Researcher: What is the target, and what kind of site does it offer?

Modeller: It is a death-on-curing family toxin from a type II toxin-antitoxin system of Companilactobacillus. The site is mostly helical, with a hydrophobic patch bordered by charged, largely acidic residues. All structures and binding effects discussed here are computed, not measured in a laboratory.

Researcher: The target sequence is: MTKNIKYLSAKEIAIINLGIVGDRHRIKFPNKLEIVETIPKSDFFGKEMYDTIAKKAGILFIKLINLHCFDDGNKRTALISLDMFLDRNGFIINLSESELAEFAIRIAKTDERNLSYDEIYRYIEKNIIYKTFS

The starting design, a 68-residue minibinder, is: MSFKFDLLDSLFNALITAEEVKKIQEKARKLYLEELEKYGKNSEAVRKKARRIFMKSFIKDILKLIDR

A model of the two together, with the target as the first chain:
Amino acid sequence: MTKNIKYLSAKEIAIINLGIVGDRHRIKFPNKLEIVETIPKSDFFGKEMYDTIAKKAGILFIKLINLHCFDDGNKRTALISLDMFLDRNGFIINLSESELAEFAIRIAKTDERNLSYDEIYRYIEKNIIYKTFS
Amino acid sequence: MSFKFDLLDSLFNALITAEEVKKIQEKARKLYLEELEKYGKNSEAVRKKARRIFMKSFIKDILKLIDR
């Protein structure tokens, strides 16, 4: 059961893309960007479809890579959005920059019908750590 | 489903200039660089944290301009 999750809005994701690509920023598919905002919150008859932080982070990441909401910077926007979503919810992803890039590329190269969503969620789950207070 | 947000249109309708956006970007870059210098090293962990600081500042200030 997930409570008090701090989600990224479509506006925040668009601003992330603006920060990455500058003058090349353009929302190619606004309806798809709205899907990206709402899908981590999805439920079916009161049961959350993405019921862990890793599943919520995973579906956000997959959809930002594959829906191509922007003209440019979709993979980089997905990587930064993943980091920011996890951070605002108290988590850090413990993967190197090259490991994160390979992860994004593997998803982008795989036909979405062939993606193992559960493997992606497990990969995130085993590689996030909760931020501690000292 | 009625998604009407277009960031460029919102900036234009708020009469936000390219110079105002550049000032916000430079403020965020200053915070990024300060975070890198804080630790005296440029590890991947420090760079990742600095990018978060950049983006948090950038998002906050752009949203304030859109909403003025």
């Amino acid at each position: 059961m997930t409570k008090n999750i701090k989600y990224l809005s479509a506006k925040e994701i668009a601003i992330i893309n603006l920060g990455i690509v500058g003058d090349r920023h353009r929302i190619k598919f606004p309806n798809k960007l709205e899907i990206v905002e709402t899908i981590p919150k999805s439920d079916f008859f009161g049961k959350e479809m993405y019921d862990t932080i890793a599943k919520k982070a995973g579906i956000l990441f997959i959809k930002l890579i594959n829906l191509h909401c922007f003209d440019d910077g979709n993979k980089r926007t997905a990587l930064i959005s993943l980091d920011m979503f996890l951070d605002r919810n108290g988590f850090i992803i413990n993967l190197s920059e090259s490991e994160l890039a390979e992860f994004a590329i593997r998803i982008a190269k795989t036909d979405e019908r062939n993606l193992s969503y559960d493997e992606i969620y497990r990969y995130i789950e085993k590689n996030i750590i909760y931020k501690t207070f000292s | 489903m009625s998604f009407k947000f277009d960031l460029l249109d919102s900036l234009f309708n708020a009469l936000i200039t390219a110079e105002e956006v550049k000032k916000i970007q430079e403020k965020a870059r200053k915070l990024y660089l300060e975070e890198l210098e804080k630790y005296g090293k440029n590890s991947e962990a420090v760079r990742k944290k600095a990018r978060r600081i950049f983006m948090k500042s950038f998002i906050k200030d752009i949203l304030k301009l859109i909403d003025r």

How do they meet?

Modeller: The binder's second helix lays M55, F58, I59, I62 and L63 across the patch around target I15, I16 and M84. Binder R47, R51, R52 and K56 face target D83, D87 and E97, and a loop near the binder's N terminus reaches target H25, P30 and E34. This design is the current lead until a trial improves on it.

Researcher: Would the binder bind better or worse after I59R?

Modeller: Far worse, according to the prediction. Binder I59 rests against target E12, I15, I16 and M84, and with arginine there is no reliable bound arrangement. A long, charged side chain probably fits poorly in that mostly hydrophobic spot.

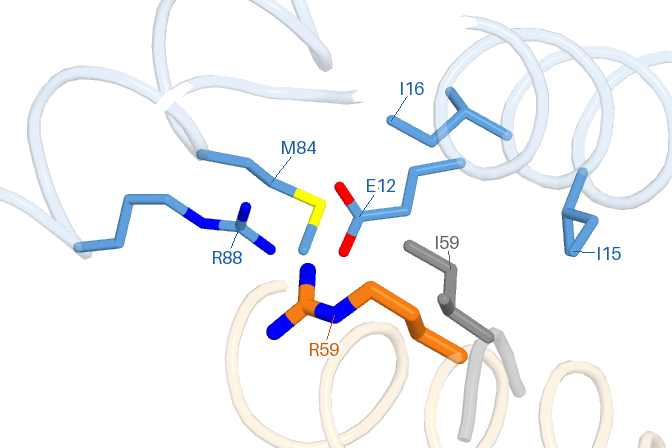
I59R is overlaid on the earlier pose, with the old side chain gray, the new one orange, and target E12, I15, I16, M84 and R88 blue. These views use one predicted model apiece and draw its polar contacts as dashes; a bond that most other predictions lack is treated as absent in the text.

Researcher: Is the F3Q/L63S variant better, worse, or the same as the current lead for binding?

Modeller: It is predicted to be worse. In the binder's loop, F3 lies against target P30 and E34, while glutamine finds no lasting partner. On the helix, serine only grazes target K11 and I15, which leucine covers. Neighbouring contacts shift too, but both substitutions remove hydrophobic surface, so either could be responsible.

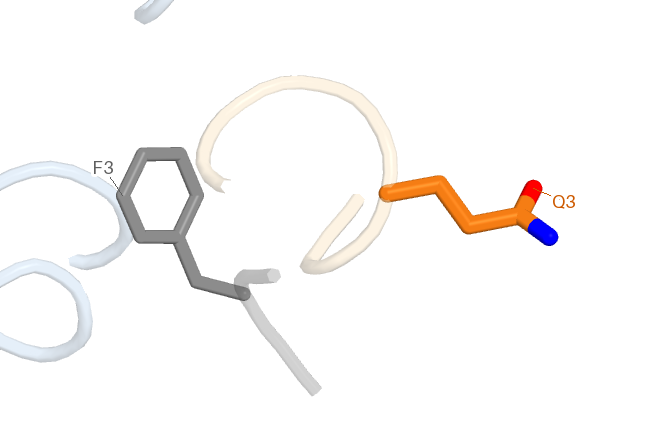
F3Q is shown with the old binder overlaid on the new pose.

Researcher: Would S2N be considered an affinity-maturing change?

Modeller: No, predicted affinity stays about flat. Neither serine nor asparagine at this loop position holds on to the target. Binder F3 slips off target P30, apparently at little cost.

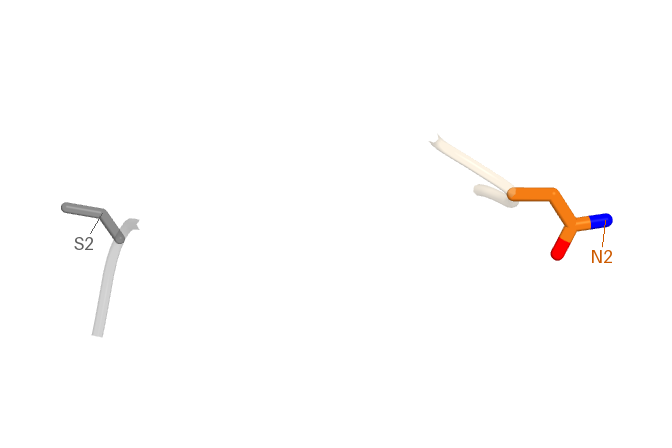
S2N is shown with the old binder superimposed on the new pose.

Researcher: Is binding preserved, improved, or reduced following L11V/E44R?

Modeller: Reduced, in the prediction. Binder L11 in the loop only brushes target L18, and valine loses that touch. Binder E44, on the second helix, sits against target S96 and E97. Arginine might seem a better match for that acid, yet it makes no stable contact. Binder F3 and F5 also lose packing, and the two substitutions' effects cannot be separated.

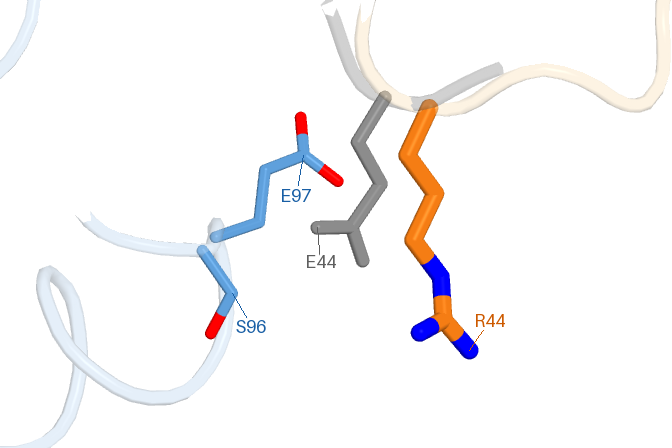
E44R is shown with target S96 and E97.

Researcher: Would the binder bind better or worse after F5I/E44A?

Modeller: Worse, the prediction suggests. Binder F5 touches target K11 and I27, whereas isoleucine meets target P30 and E34 instead. Alanine gives up the contact with target S96 and E97. Binder R47 also loses its salt bridge to target E97, and binder L8 leaves target H25. Together these changes seem to outweigh any relief from separating like charges.

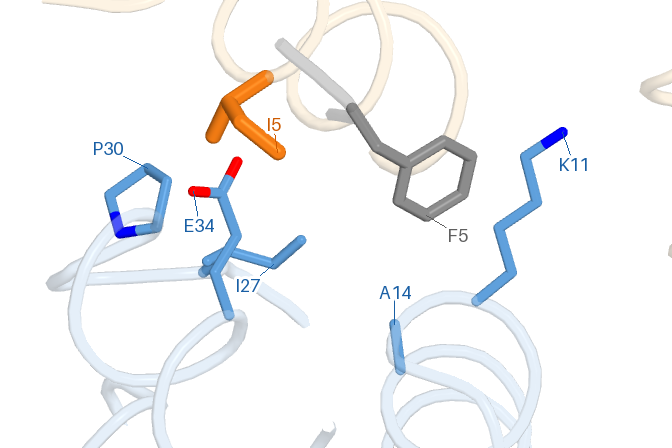
F5I is shown with target K11, A14, I27, P30 and E34.

Researcher: Is E44Q/F58Y better, worse, or the same as the current lead?

Modeller: Its computed binding is far worse, despite new hydrogen bonds. Glutamine bonds to the backbone of target E97, and tyrosine to that of target I15 and G19. However, the ring no longer touches target L18, binder M55 leaves target I16, and binder R47 loses its salt bridge. The added hydroxyl may disturb the hydrophobic fit, though this trial does not isolate it.

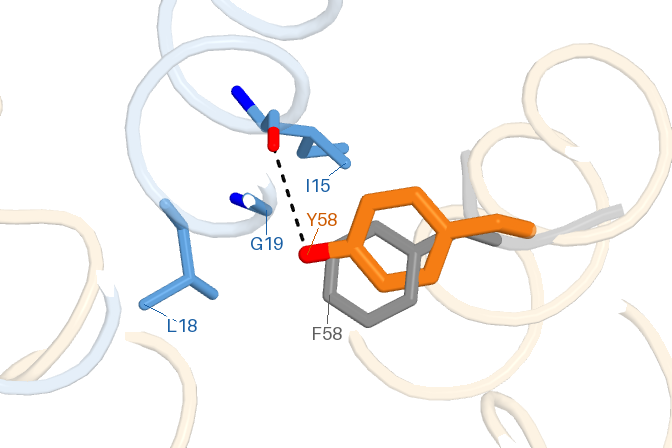
F58Y is shown with target I15, L18 and G19.

Researcher: Would R52E count as an affinity-maturing change?

Modeller: No, it sharply erodes predicted affinity. Binder R52 forms salt bridges with target D83 and D87. Glutamate puts a negative charge beside those same acids, which likely turns attraction into repulsion.

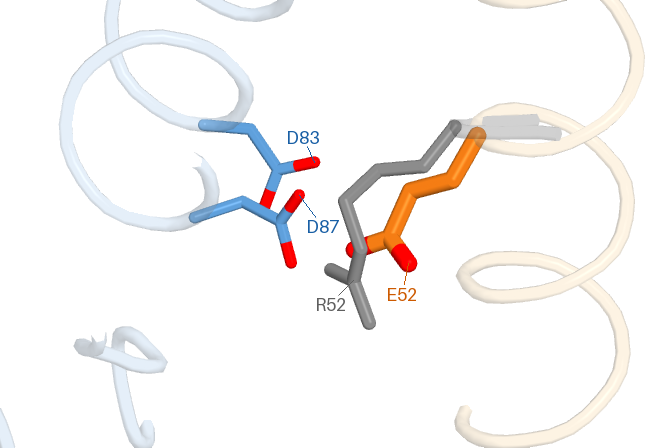
R52E is shown with target D83 and D87.

Researcher: Is binding preserved, improved, or reduced following M55I?

Modeller: Modelled binding is reduced. Binder M55 nestles among target I16, G19, I20, I80 and M84. Isoleucine misses G19 and I20, while binder I59 loses target M84 and binder F3 loses its packing. Hydrophobicity alone seems insufficient here: methionine's long, flexible chain probably reaches where a shorter, branched one cannot.

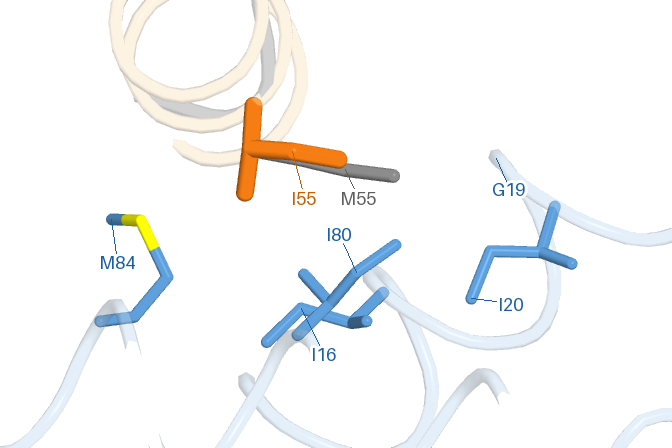
M55I is shown with target I16, G19, I20, I80 and M84.

Researcher: Would the binder bind better or worse after L8I/L63Y?

Modeller: It is expected to bind far worse. In the loop, isoleucine loses leucine's contact with target H25. Tyrosine keeps target K11 and I15 and adds target E12, which binder I59 stops touching. The larger ring may crowd its neighbour, but the loop substitution could also contribute.

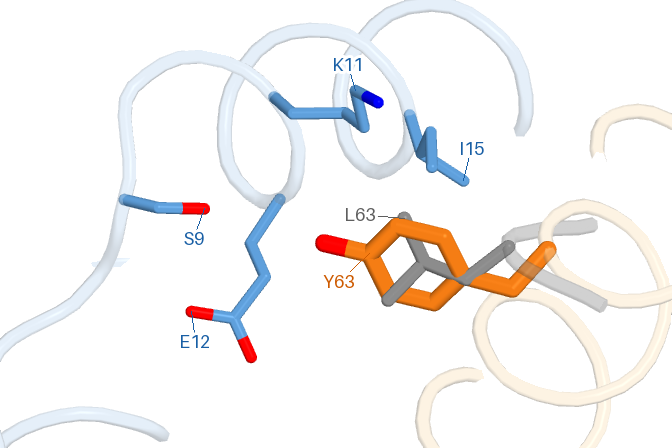
L63Y is shown with target S9, K11, E12 and I15.

Researcher: Is M55A/I59V better, worse, or the same as the current lead?

Modeller: Worse, by prediction. Alanine keeps only a faint touch on target I80 and M84, and valine holds target E12, I15 and M84 but loses I16. Binder F54 picks up target G19, yet shrinking both side chains probably leaves the hydrophobic patch underfilled.

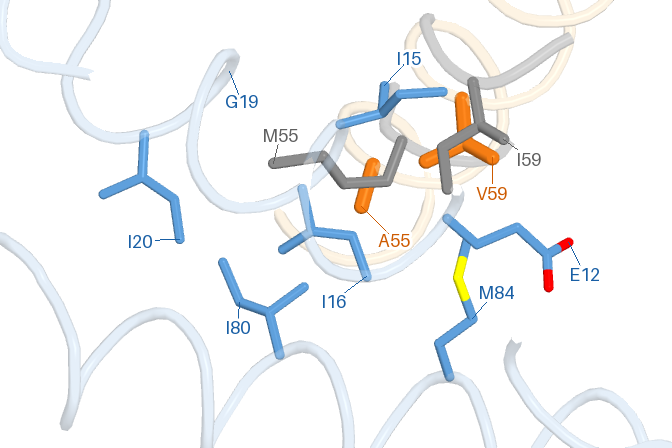
M55A and I59V are shown with target E12, I15, I16, G19, I20, I80 and M84.

Researcher: Would F3R/F58I be an affinity-maturing change?

Modeller: No, computed affinity falls. Arginine does not keep the loop phenylalanine's hold on target P30 and E34. Binder F58 spreads over target I15, L18 and G19, while isoleucine merely skims I15. A flat ring plausibly suits the shallow surface at a glycine, although the loss belongs to both substitutions together.

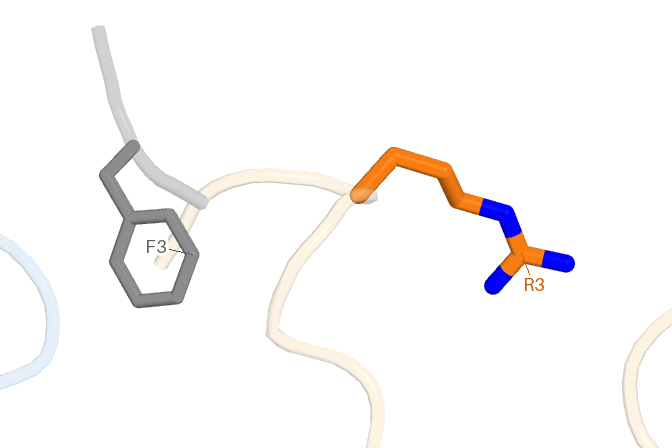
F3R is shown with the old binder overlaid on the new pose.

Researcher: Is binding preserved, improved, or reduced following N13K/K48R?

Modeller: Predicted binding is improved, and both substitutions carry forward into the current lead. Loop position 13 has no lasting target contact before or after. On the second helix, binder K48 hydrogen-bonds to the backbone of target I93. Arginine keeps that bond, adds another to the backbone of target L95, leans on target D83 and forms a salt bridge with target E97.

Binder R47 gives up its own bridge to that acid, binder E44 no longer has its charge close to it, and binder R51 gains packing on target I80. Arginine's broad head, able to donate several hydrogen bonds, is a plausible explanation, but a contribution from N13K cannot be excluded.

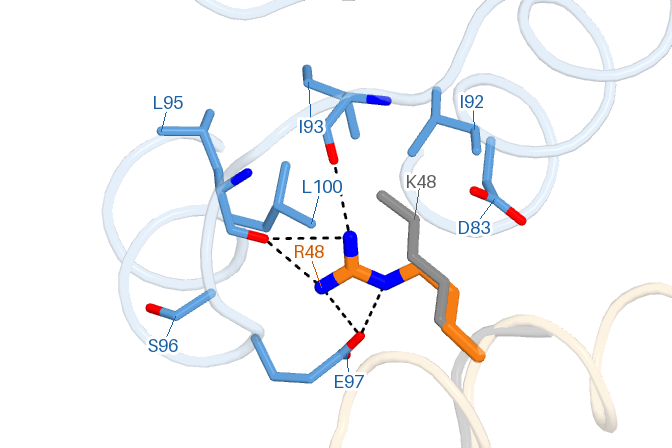
K48R is shown with target D83, I92, I93, L95, S96, E97 and L100.

Researcher: Would this lead bind better or worse after F58P/L63I?

Modeller: Far worse, the prediction says. In the current lead, F58 covers target I15, L18 and G19, and L63 meets target K11 and I15. The variant cannot be placed on the target with confidence. Proline removes the ring and probably disrupts the helix, so little can be inferred about L63I alone.

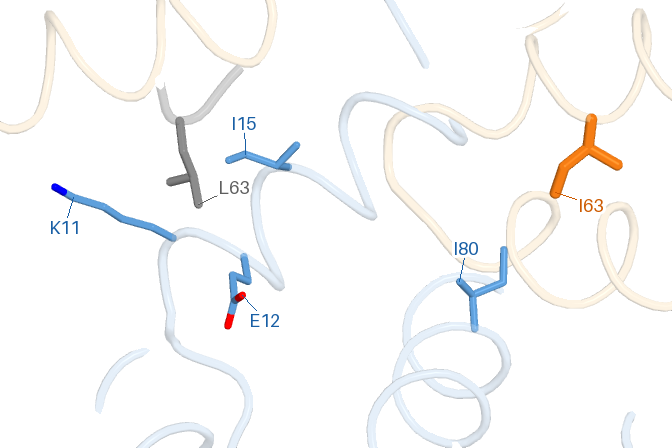
L63I is overlaid on the earlier pose, with target K11, E12, I15 and I80.

Researcher: Is K56L better, worse, or the same as the current lead?

Modeller: It is modelled to bind worse. Binder K56 forms a salt bridge with target D87, though it also lies near the like charge of target K131. Leucine trades these for packing on target M84. The charge pair appears to be worth more than extra hydrophobic contact here.

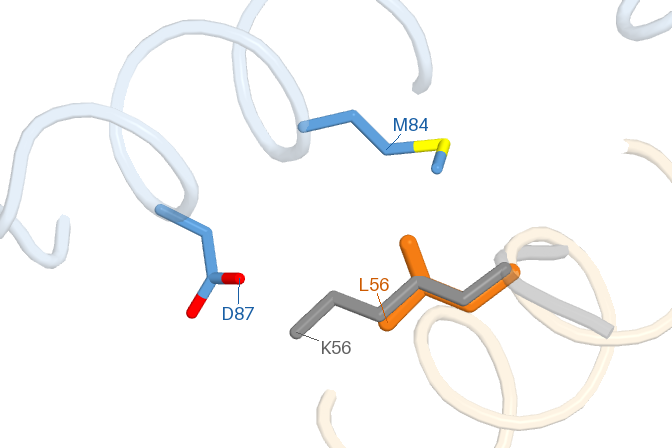
K56L is shown with target M84 and D87.

Researcher: Would R48K/I59N be considered affinity-maturing?

Modeller: No, predicted affinity drops steeply, and no dependable complex emerges. Returning to lysine removes the arginine that engages target D83, I93, L95 and E97. Asparagine puts a polar amide where isoleucine meets target I15, I16 and M84. Since the starting design docks with lysine at 48, I59N is the likelier cause, though it is not isolated.

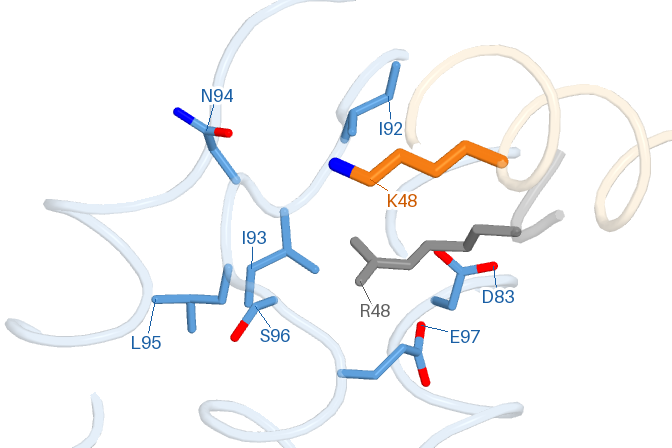
R48K is overlaid on the earlier pose, with target D83 and I92 through E97.

Researcher: Is binding preserved, improved, or reduced following L11G?

Modeller: Improved, in the prediction, so L11G joins the current lead. Neither leucine nor glycine at this loop position keeps a steady hold on the target, so the contacts do not explain the gain. Glycine may let the loop adopt a more favorable shape, but that is conjecture.

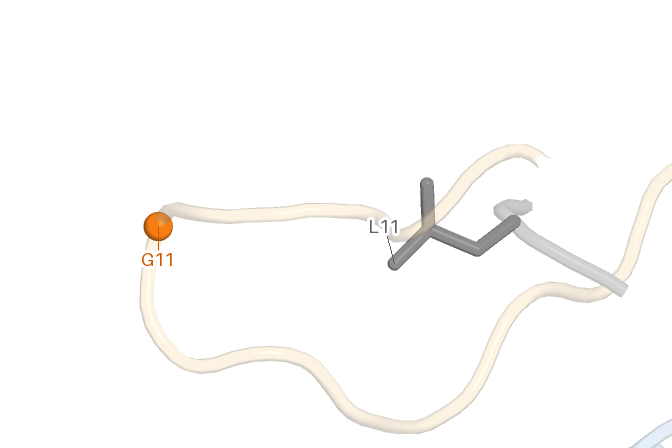
L11G is shown with the old binder superimposed on the new pose.

Researcher: Would the binder bind better or worse after S10K?

Modeller: Neither, it is expected to be similar, and the current lead stands. Serine and lysine both lack a persistent target partner at this loop position, so the added charge seems to matter little.

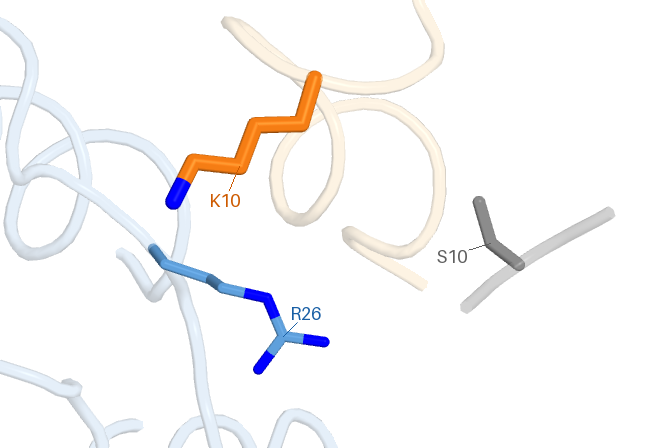
S10K is shown with target R26, the old binder overlaid on the new pose.

Researcher: Which design is best overall?

Modeller: The one carrying L11G/N13K/K48R. It is predicted to bind far better than the start, and its interface is modelled with confidence.

Its sequence is: MSFKFDLLDSGFKALITAEEVKKIQEKARKLYLEELEKYGKNSEAVRRKARRIFMKSFIKDILKLIDR

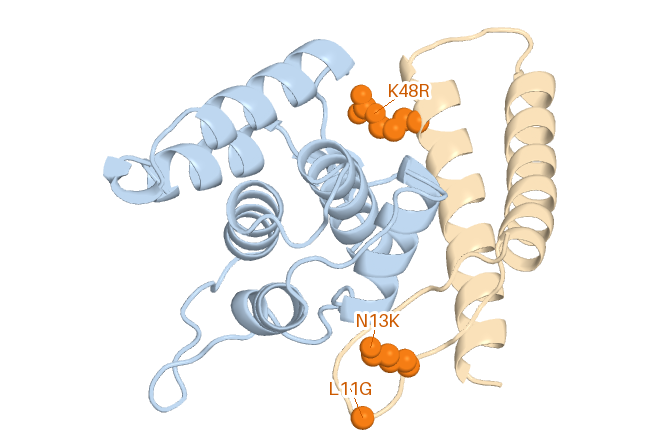
The final complex is shown with the target pale blue, the binder pale orange, and the side chains that differ from the start as orange spheres.

Researcher: What does this target want from a binder?

Modeller: The predictions favor a helix with a close-fitting hydrophobic face next to a positively charged stretch. On the binder, that means flexible methionine at 55, phenylalanine at 58 and isoleucine at 59, supported by I62 and L63, to cover target I15, I16, L18, I80 and M84. The preferences at 58 and 63 rest on paired substitutions and are less certain.

They also favor binder arginine at 48, reaching target E97 and the backbone of target I93 and L95, with binder R51, R52 and K56 pairing with the target's acids. Positive charge does not help everywhere: binder 44 stays glutamate, since every pair of substitutions that replaces it fares worse. In the binder's loop, glycine is favored at 11, and positions 2 and 10 tolerate the polar swaps tried.

The predictions argue against an acid facing target D83 and D87, giving up the salt bridge at binder 56, polar or charged residues at binder 59, shorter side chains at binder 55, and probably proline within the binding helix.